A methionine lies at the centre of this site on a peptidyl-prolyl cis-trans isomerase from leotiomyceta, and the last helix of a 64-residue minibinder rests against it. Every structure and outcome here is computed, with nothing measured in a laboratory.

Target sequence: MADAGLPSGWEVRHSNSKNLPYYFNESQKQSRWEPPPGTDTEKLKSYMAEHHSAPQITSEATLNGNAGNSGKIRASHLLVKHKDSRRPSSWREAEIKRTKEEAMSIILGHESRIRSGQSSLGQLAVSESDCSSARKMGDLGFFGRGDMQKEFEEAAFQLKPGEMSHVVETASGLHLIERLE

Starting binder: QYRRLTDKEADMIAMMVFMKMKANGIMFTMEDMEATYGFLRDKYGEENYERIKDYYRDIRLSMQ

In silico complex, binder last:
């Protein structure tokens, strides 16, 4: 068996009910969702990447050709934080001091530029988004219900592919959300 | 039995979870987070665990 970096007696197994890997010790009759103490994290990372991609490895939904993304959408966003954001700091600014009103003015300007065709959300996100996904033009990849803050989820799942939301407020700040898939 | 974590403590734990999942190439879904770090419920109690999850969602929208 490939070396997963687990302590002696432990192995990776698959939970059919959860469609996720877990760690099992046969001699001790113990199961864990997390790697046991003493695990070599680098070896485990390599093993899991090669043998057990997170949650799509053996799902019945995967057998249907789009099953790894069943119930999921792909979306990008542009985030403008304000002083009352839960984490008022970003790659752009160590301490964000703008008020929510100022942030709203900024993001409404971005919305106008996008809807008029002057810019795309992705292009503006590279320079203007307070989320680190700015490096990926705001792309958050695929996500399902339960994954994001409620306000973000509700807005994102109402979009058709190619649509952009109006301004959405979450504890993180103000968002424009564009559904990609 | 379980003291209430401060907001800073809950945020710090959530950030640590996020960074470890990112380093291990694990998807950031709540299902993946719970499968790997669900033991935090027992360690910190249900109320604190829910707060840690809430900070985790915020971290995804800020740092993913």
């Amino acid at each position: 068996m490939a070396d997963a970096g687990l302590p002696s007696g432990w192995e990776v197994r698959h939970s059919n009910s959860k469609n996720l890997p877990y760690y099992f010790n046969e001699s001790q009759k113990q199961s864990r969702w997390e790697p046991p103490p003493g695990t070599d994290t680098e070896k485990l990372k390599s093993y899991m990447a090669e043998h057990h991609s997170a949650p799509q490895i053996t799902s019945e939904a995967t057998l249907n050709g789009n099953a790894g993304n069943s119930g999921k959408i792909r979306a990008s966003h542009l985030l403008v934080k304000h002083k009352d954001s839960r984490r008022p700091s970003s790659w752009r600014e160590a301490e964000i001091k703008r008020t929510k009103e100022e942030a709203m003015s900024i993001i409404l300007g971005h919305e106008s530029r996008i809807r008029s065709g002057q810019s795309s959300l992705g292009q503006l996100a590279v320079s203007e988004s307070d989320c680190s996904s700015a490096r990926k033009m705001g792309d958050l990849g695929f996500f399902g219900r339960g994954d994001m803050q409620k306000e973000f989820e509700e807005a994102a799942f109402q979009l058709k592919p190619g649509e952009m939301s109006h301004v959405v407020e979450t504890a993180s700040g103000l968002h424009l959300i564009e559904r990609l898939e | 039995q379980y003291r209430r974590l401060t907001d800073k403590e809950a945020d710090m734990i959530a950030m640590m979870v996020f960074m470890k999942m990112k380093a291990n190439g694990i998807m950031f879904t709540m299902e993946d987070m719970e499968a790997t770090y669900g033991f935090l419920r027992d360690k910190y109690g249900e109320e604190n665990y829910e707060r840690i999850k809430d900070y985790y969602r915020d971290i995804r929208l800020s740092m993913q």

That methionine is the target's M148. Binder L61 nestles among target H77, M148, Q149, F152 and H175, while binder R57 and R60 also lean on M148. Nearby, binder D11, D54 and D58 pair with a positive patch formed by target R86 and R87. Each candidate is made from, and compared with, the best design so far, called the incumbent.

## Candidate 1

What do the substitutions D11->P, D58->T and M63->L do to the starting binder?

Prediction: They are strongly damaging, and the binder cannot be placed reliably. Both aspartates form salt bridges with target R87 in the incumbent, and D58 also hydrogen bonds to target S172, whereas M63 only grazes the surface. Losing the acids is a likely cause, though proline may also distort helix 1.

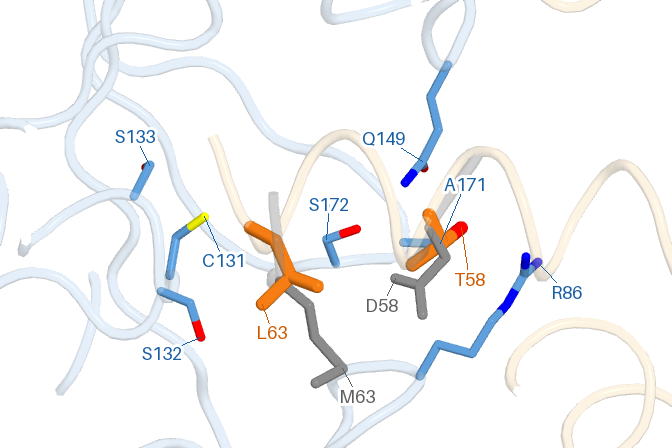
D58->T and M63->L near target R86, S132 and S172, with old side chains gray, new ones orange and target residues blue. Throughout, dashed lines are the polar contacts of just the one model drawn; only those that persist from model to model count as bonds in the text.

## Candidate 2

How does the binder fare with M27->E, E31->S and Q64->L?

Prediction: The modelled interface deteriorates, leaving no dependable pose. Of the replaced residues, Q64 is the most engaged, hydrogen bonding to target K136 and L140. Leucine lacks its side-chain amide, which may matter, but this candidate cannot separate the substitutions.

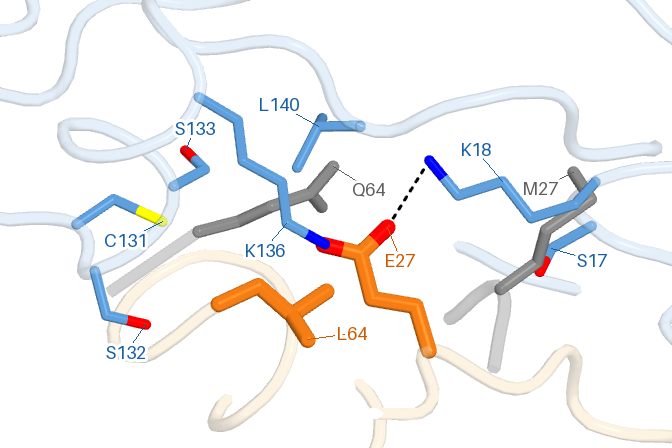
Q64->L and M27->E with target K18, K136 and L140.

## Candidate 3

What happens with M27->E alone?

Prediction: This substitution is deleterious. The loop methionine has no lasting target contact, while the glutamate rests against target K18. The binder shifts, bringing its M15 against target R87 and taking its T29 away from target D147. The new contacts apparently do not repay the rearrangement.

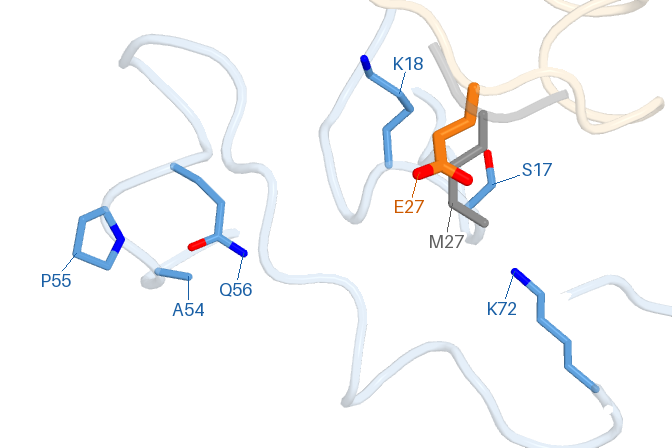
M27->E beside target S17, K18 and Q56.

## Candidate 4

What follows from R57->Q in helix 3?

Prediction: The change is damaging. Glutamine keeps the hydrogen bond to the backbone of target G146 and still lies against M148 and Q149, but gives up D147. As the pose moves, binder helix 1 reaches target P21, W33 and P35, and binder S62 loses its hydrogen bond to target K81. Arginine's length and positive charge probably suit the acidic D147 better.

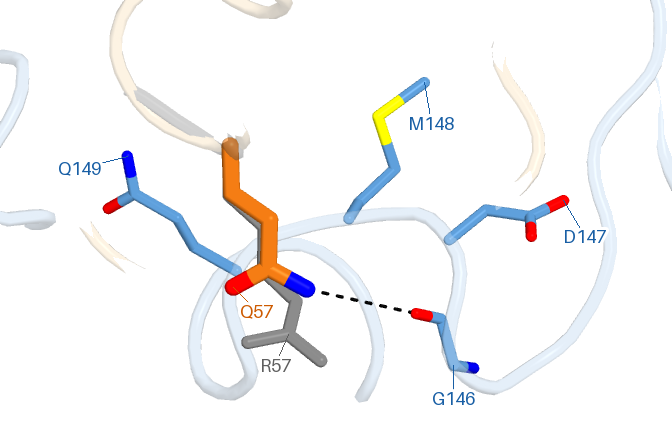
R57->Q alongside target G146, D147, M148 and Q149.

## Candidate 5

How do D11->N, E31->Q and R57->H compare with the incumbent?

Prediction: The modelled interface deteriorates sharply, and the binder's position becomes uncertain. Asparagine removes the charge that pairs with target R87, and histidine is shorter than arginine and mostly neutral. Either could contribute, while binder E31, which only brushes target K18, has less to lose.

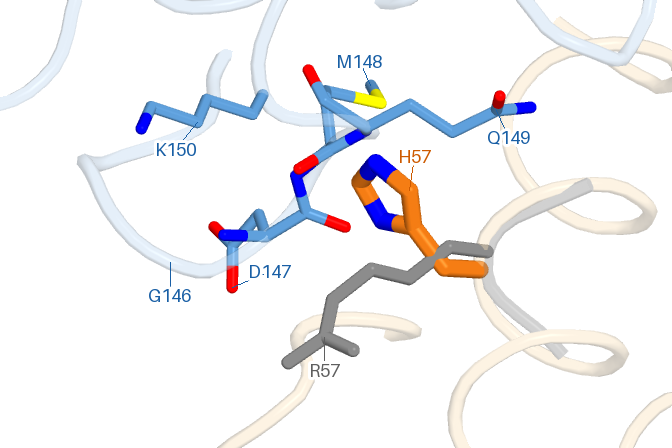
R57->H near target G146, D147, M148 and Q149.

## Candidate 6

What is the effect of N24->S, G25->Y and R57->N?

Prediction: Together they are highly deleterious, with no trustworthy pose. Binder N24 and G25 make no stable target contact, so suspicion falls on asparagine being too short to follow R57 along target G146 to Q149. Replacing the loop glycine could also strain the turn after helix 1.

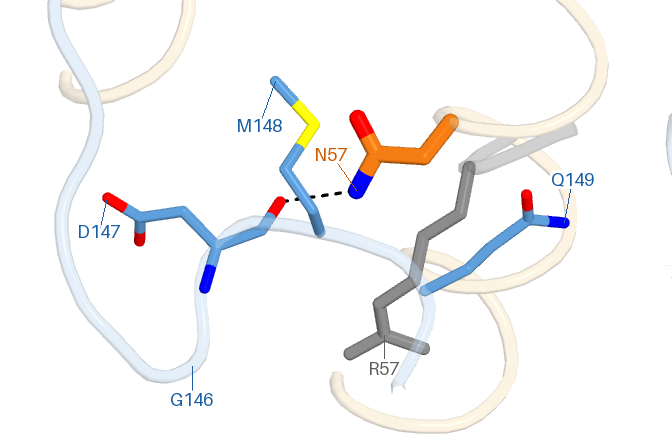
R57->N facing the target stretch from G146 to Q149.

## Candidate 7

Where do D32->N, A35->R and Q64->L leave the design?

Prediction: The set is severely damaging, and no clear binding mode emerges. Binder D32 and A35, in helix 2, have no regular target partners, while Q64 hydrogen bonds to the backbone of target L140. Leucine's side chain cannot make that bond, though this may not explain so large a loss.

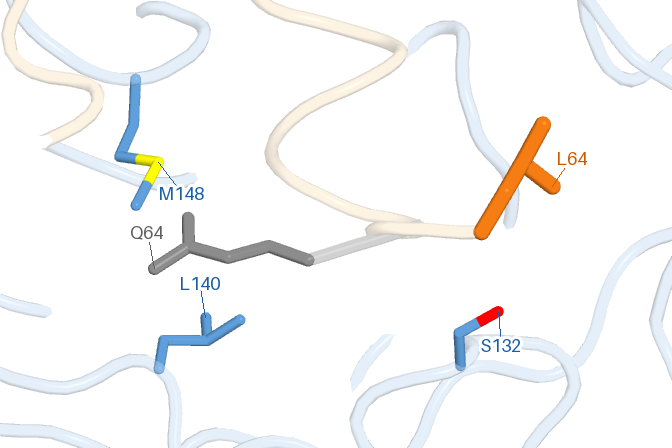
Q64->L among target S132, L140 and M148.

## Candidate 8

What comes of D54->Q, D58->E and R60->K, all in helix 3?

Prediction: The modelled interface deteriorates greatly, and the pose is unresolved. In the incumbent, D54 pairs with target R86, D58 with target R87, and R60 leans on target M148. Glutamine removes a charge, while the other substitutions keep theirs but alter reach. Both charge and geometry may therefore matter.

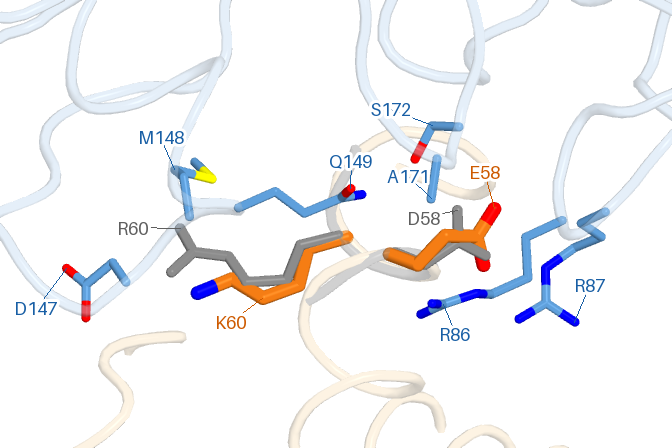
D58->E and R60->K with target R86, R87, M148 and S172.

## Candidate 9

How does the interface respond to A23->D, R57->N and I59->Y?

Prediction: The combination is deleterious and yields no reliable placement. Position 57 again loses its long, positive side chain, and a bulky tyrosine replaces the isoleucine lying against target R87. Binder A23 has no regular target contact, though an acid there might unsettle helix 1. The starting design remains the incumbent.

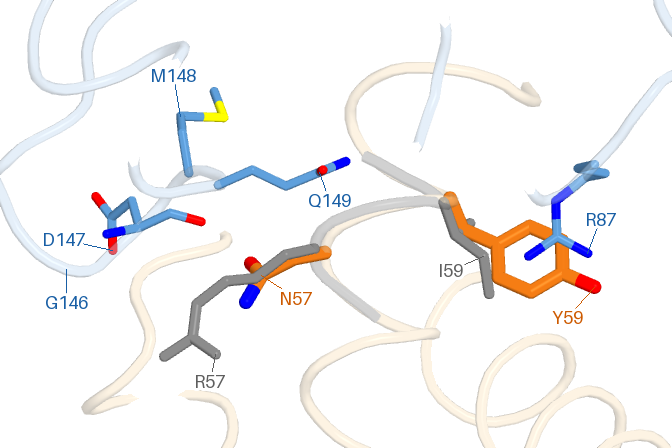
R57->N and I59->Y near target R87, D147 and M148.

## Candidate 10

What does A35->R do by itself?

Prediction: It is advantageous, and this candidate becomes the incumbent. The pose shifts, but neither alanine nor arginine holds a steady contact with the target, so the contacts do not explain the gain. The same substitution appears in candidate 7, showing how a group can conceal a helpful member.

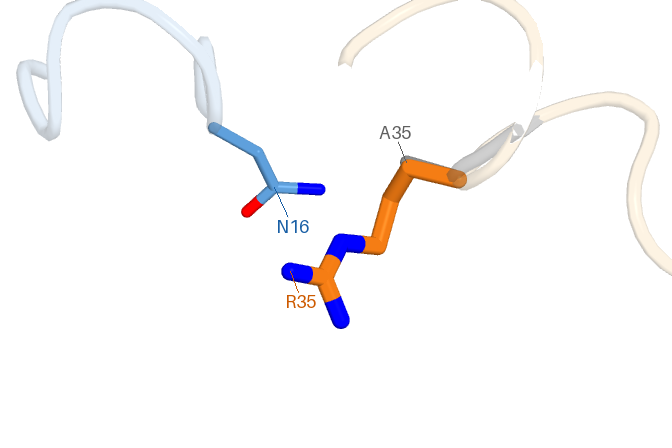
A35->R shown with target N16.

## Candidate 11

With R35 in place, what does Q64->L do?

Prediction: The modelled interface deteriorates. The terminal leucine still touches target L140 but lacks glutamine's hydrogen bonds to K136 and the L140 backbone. In the shifted pose, binder M30 settles against target D147 and binder K22 leaves the like-charged target R135. Both seem helpful, which suggests that the lost hydrogen bonds outweigh them.

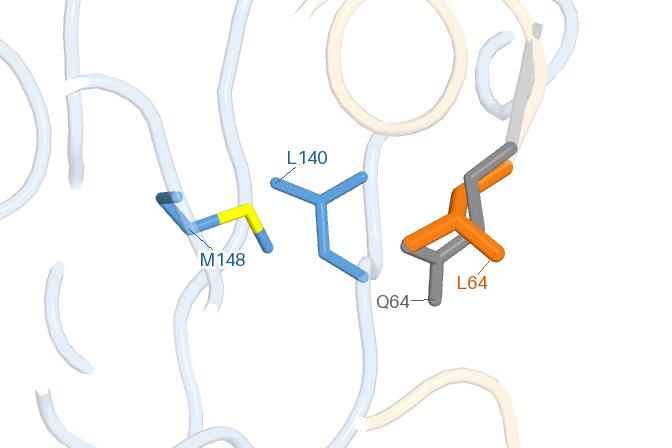
Q64->L next to target L140 and M148.

## Candidate 12

What results from A23->I, R57->L and I59->V?

Prediction: These are very damaging, leaving the binder without a credible pose. Leucine offers neither a positive charge near target D147 nor a side-chain hydrogen bond to G146, and valine offers less surface to target R87. The result fits a preference for arginine at binder position 57 without isolating it.

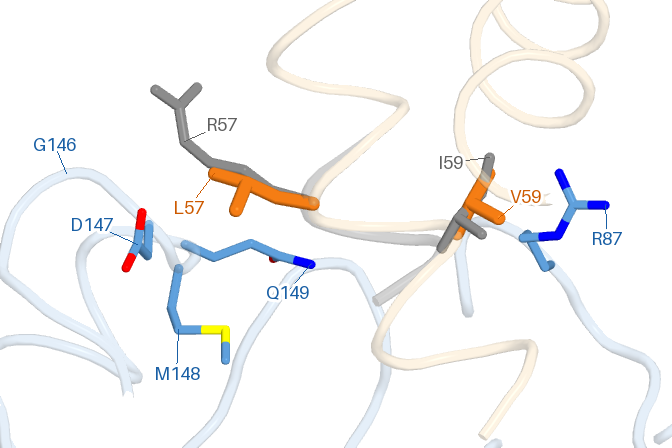
R57->L and I59->V with target R87, G146 and D147.

## Candidate 13

How do E9->T, V17->F and K20->R in helix 1 affect the design?

Prediction: The modelled interface improves, and all are carried forward. None of the old residues touches the target consistently. Now T9 meets target E34, while R20 hydrogen bonds to the backbone of target N19 and lies against L20, P21 and A54. Binder F17 finds no partner, but the shifted pose brings binder F39 and L40 onto target W33. The broader footprint plausibly explains the gain, though no single substitution can claim it.

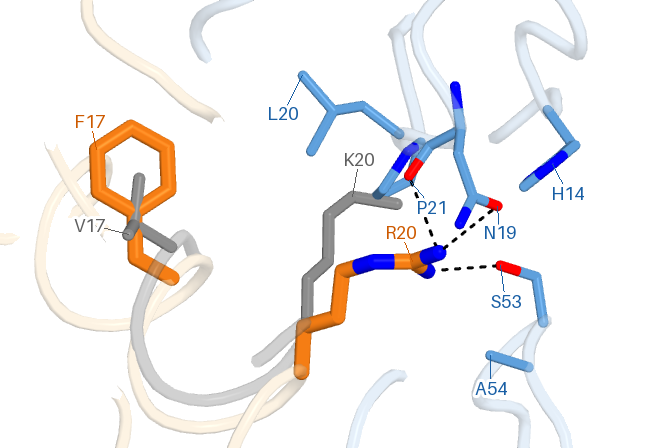
K20->R and V17->F near target N19, L20, P21 and A54.

## Candidate 14

What does Y44->M in helix 2 bring?

Prediction: It is strongly deleterious, and the pose is no longer well defined. In the incumbent, the tyrosine lies against target E34 and hydrogen bonds to both its backbone and its side chain. Methionine has neither the hydroxyl nor the rigid ring, so it probably cannot provide that anchor.

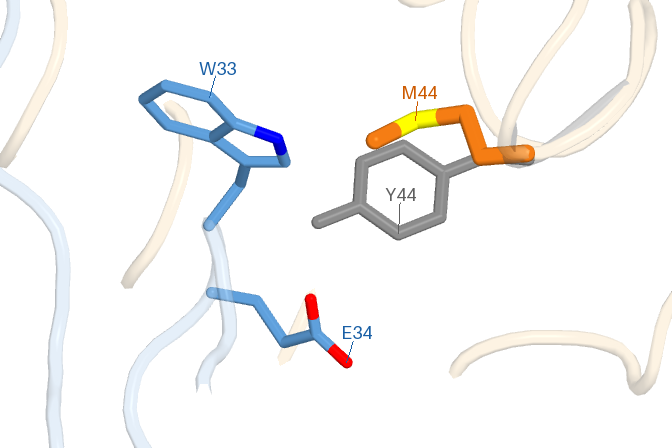
Y44->M beside target W33 and E34.

## Candidate 15

How does a candidate with T9->E, T29->W and K43->L fare?

Prediction: The modelled interface deteriorates markedly. Binder E9 trades contact with target E34 for a salt bridge to target R32, and L43 touches target W33 as lysine does. Binder W29 covers target F142, F143 and D147, where threonine only skims K72 and D147. Binder R3 and M63 gain polar contacts, but Q64 loses its hydrogen bond to target L140. That loss may contribute, although the contacts poorly explain so large a decline.

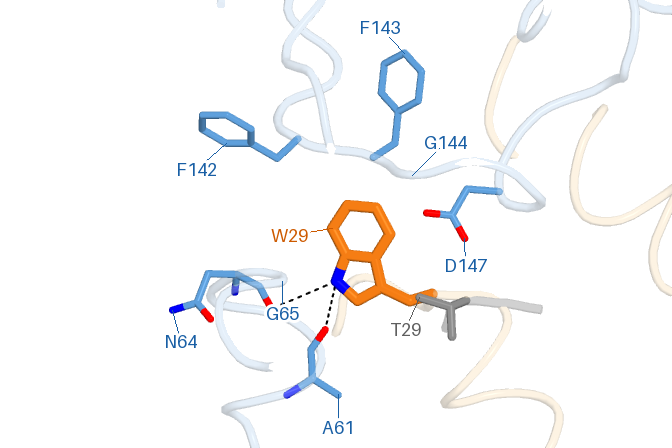
T29->W with target F142, F143 and D147.

## Candidate 16

What if T29->W comes with D11->T and F17->V?

Prediction: This combination is beneficial and becomes the incumbent. Here the tryptophan rests on target G68, K72 and D147 and hydrogen bonds to the F142 backbone. Binder T11 gives up the salt bridge to target R87, and the restored V17 has no steady partner.

The pose moves, bringing binder N24 onto target Y23 and binder I26 onto target P21, while binder M12, I13 and R20 lose packing contacts. Tryptophan's broad ring and NH may suit this spot, but candidate 15 suggests that any benefit depends on the accompanying substitutions.

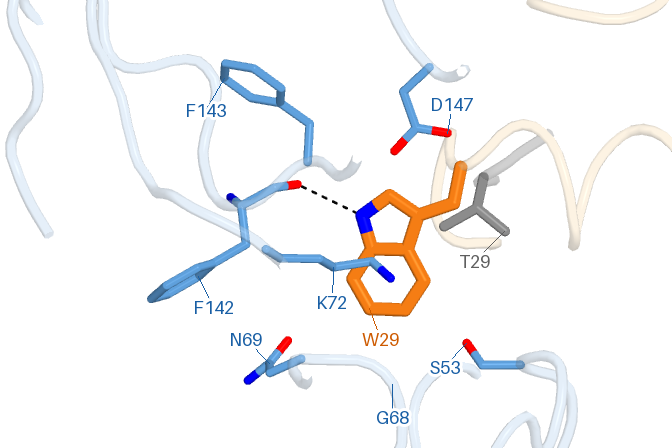
T29->W among target G68, K72, F142 and D147.

## Candidate 17

What is the outcome of N24->L, W29->Y and T36->I?

Prediction: They are heavily damaging, so the incumbent stays. Leucine loses asparagine's hydrogen bond to target Y23, isoleucine loses threonine's to target H52, and tyrosine keeps none of tryptophan's contacts. Binder I26 also leaves target P21 and H52, and binder D32 loses its bond to target S53. This region seems to need well-placed polar groups, though the individual effects are unknown.

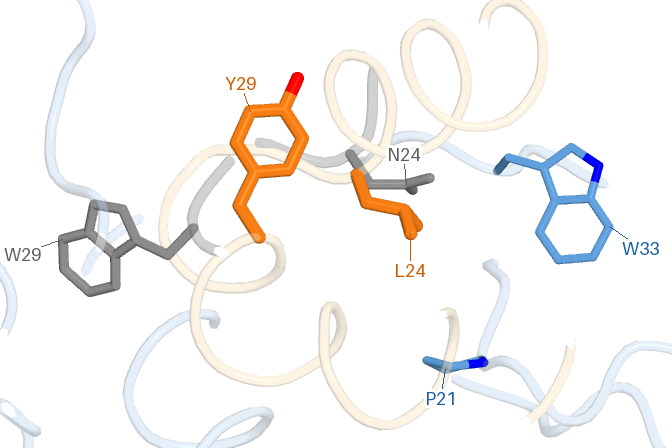
W29->Y and N24->L with target P21 and W33.

## The overall best

Candidate 16 is the best design, and its modelled interface is confidently placed and greatly improved over the start. It carries E9->T, D11->T, K20->R, T29->W and A35->R.

Final binder: QYRRLTDKTATMIAMMVFMRMKANGIMFWMEDMERTYGFLRDKYGEENYERIKDYYRDIRLSMQ

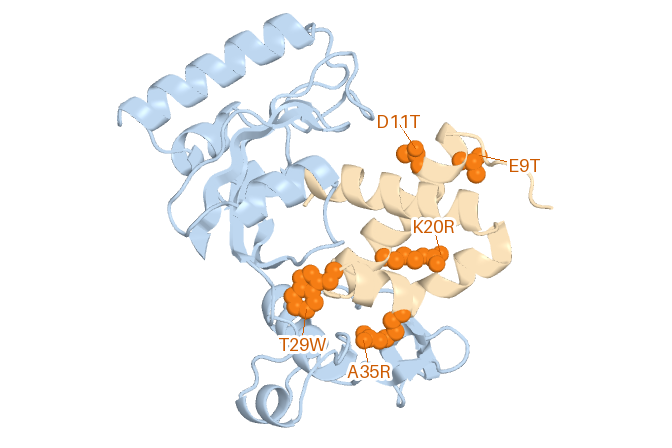
The whole final complex, with the target pale blue, the binder pale orange and side chains that differ from the start as orange spheres.

## What does this target want from a binder?

The predictions favor keeping helix 3 and its tail as the core. Single substitutions support arginine at binder position 57, along target G146 to Q149, and glutamine at 64, bonded to the target's L140 backbone. Aspartates at binder positions 54 and 58 appear to suit target R86 and R87, though they change only in groups. Binder L61 fills the central pocket but is never varied.

Beyond that core, the predictions favor a mix of packing and hydrogen bonds: binder W29 at target F142, binder N24 at target Y23 and binder T36 at target H52. On the binder, they also prefer arginine to alanine at 35, tyrosine to methionine at 44 and methionine to glutamate at 27, each in the background tested.

The changes to avoid, as modelled, are shortening binder R57, disturbing the helix 3 aspartates and replacing hydrogen-bonding side chains at the interface with purely hydrophobic ones.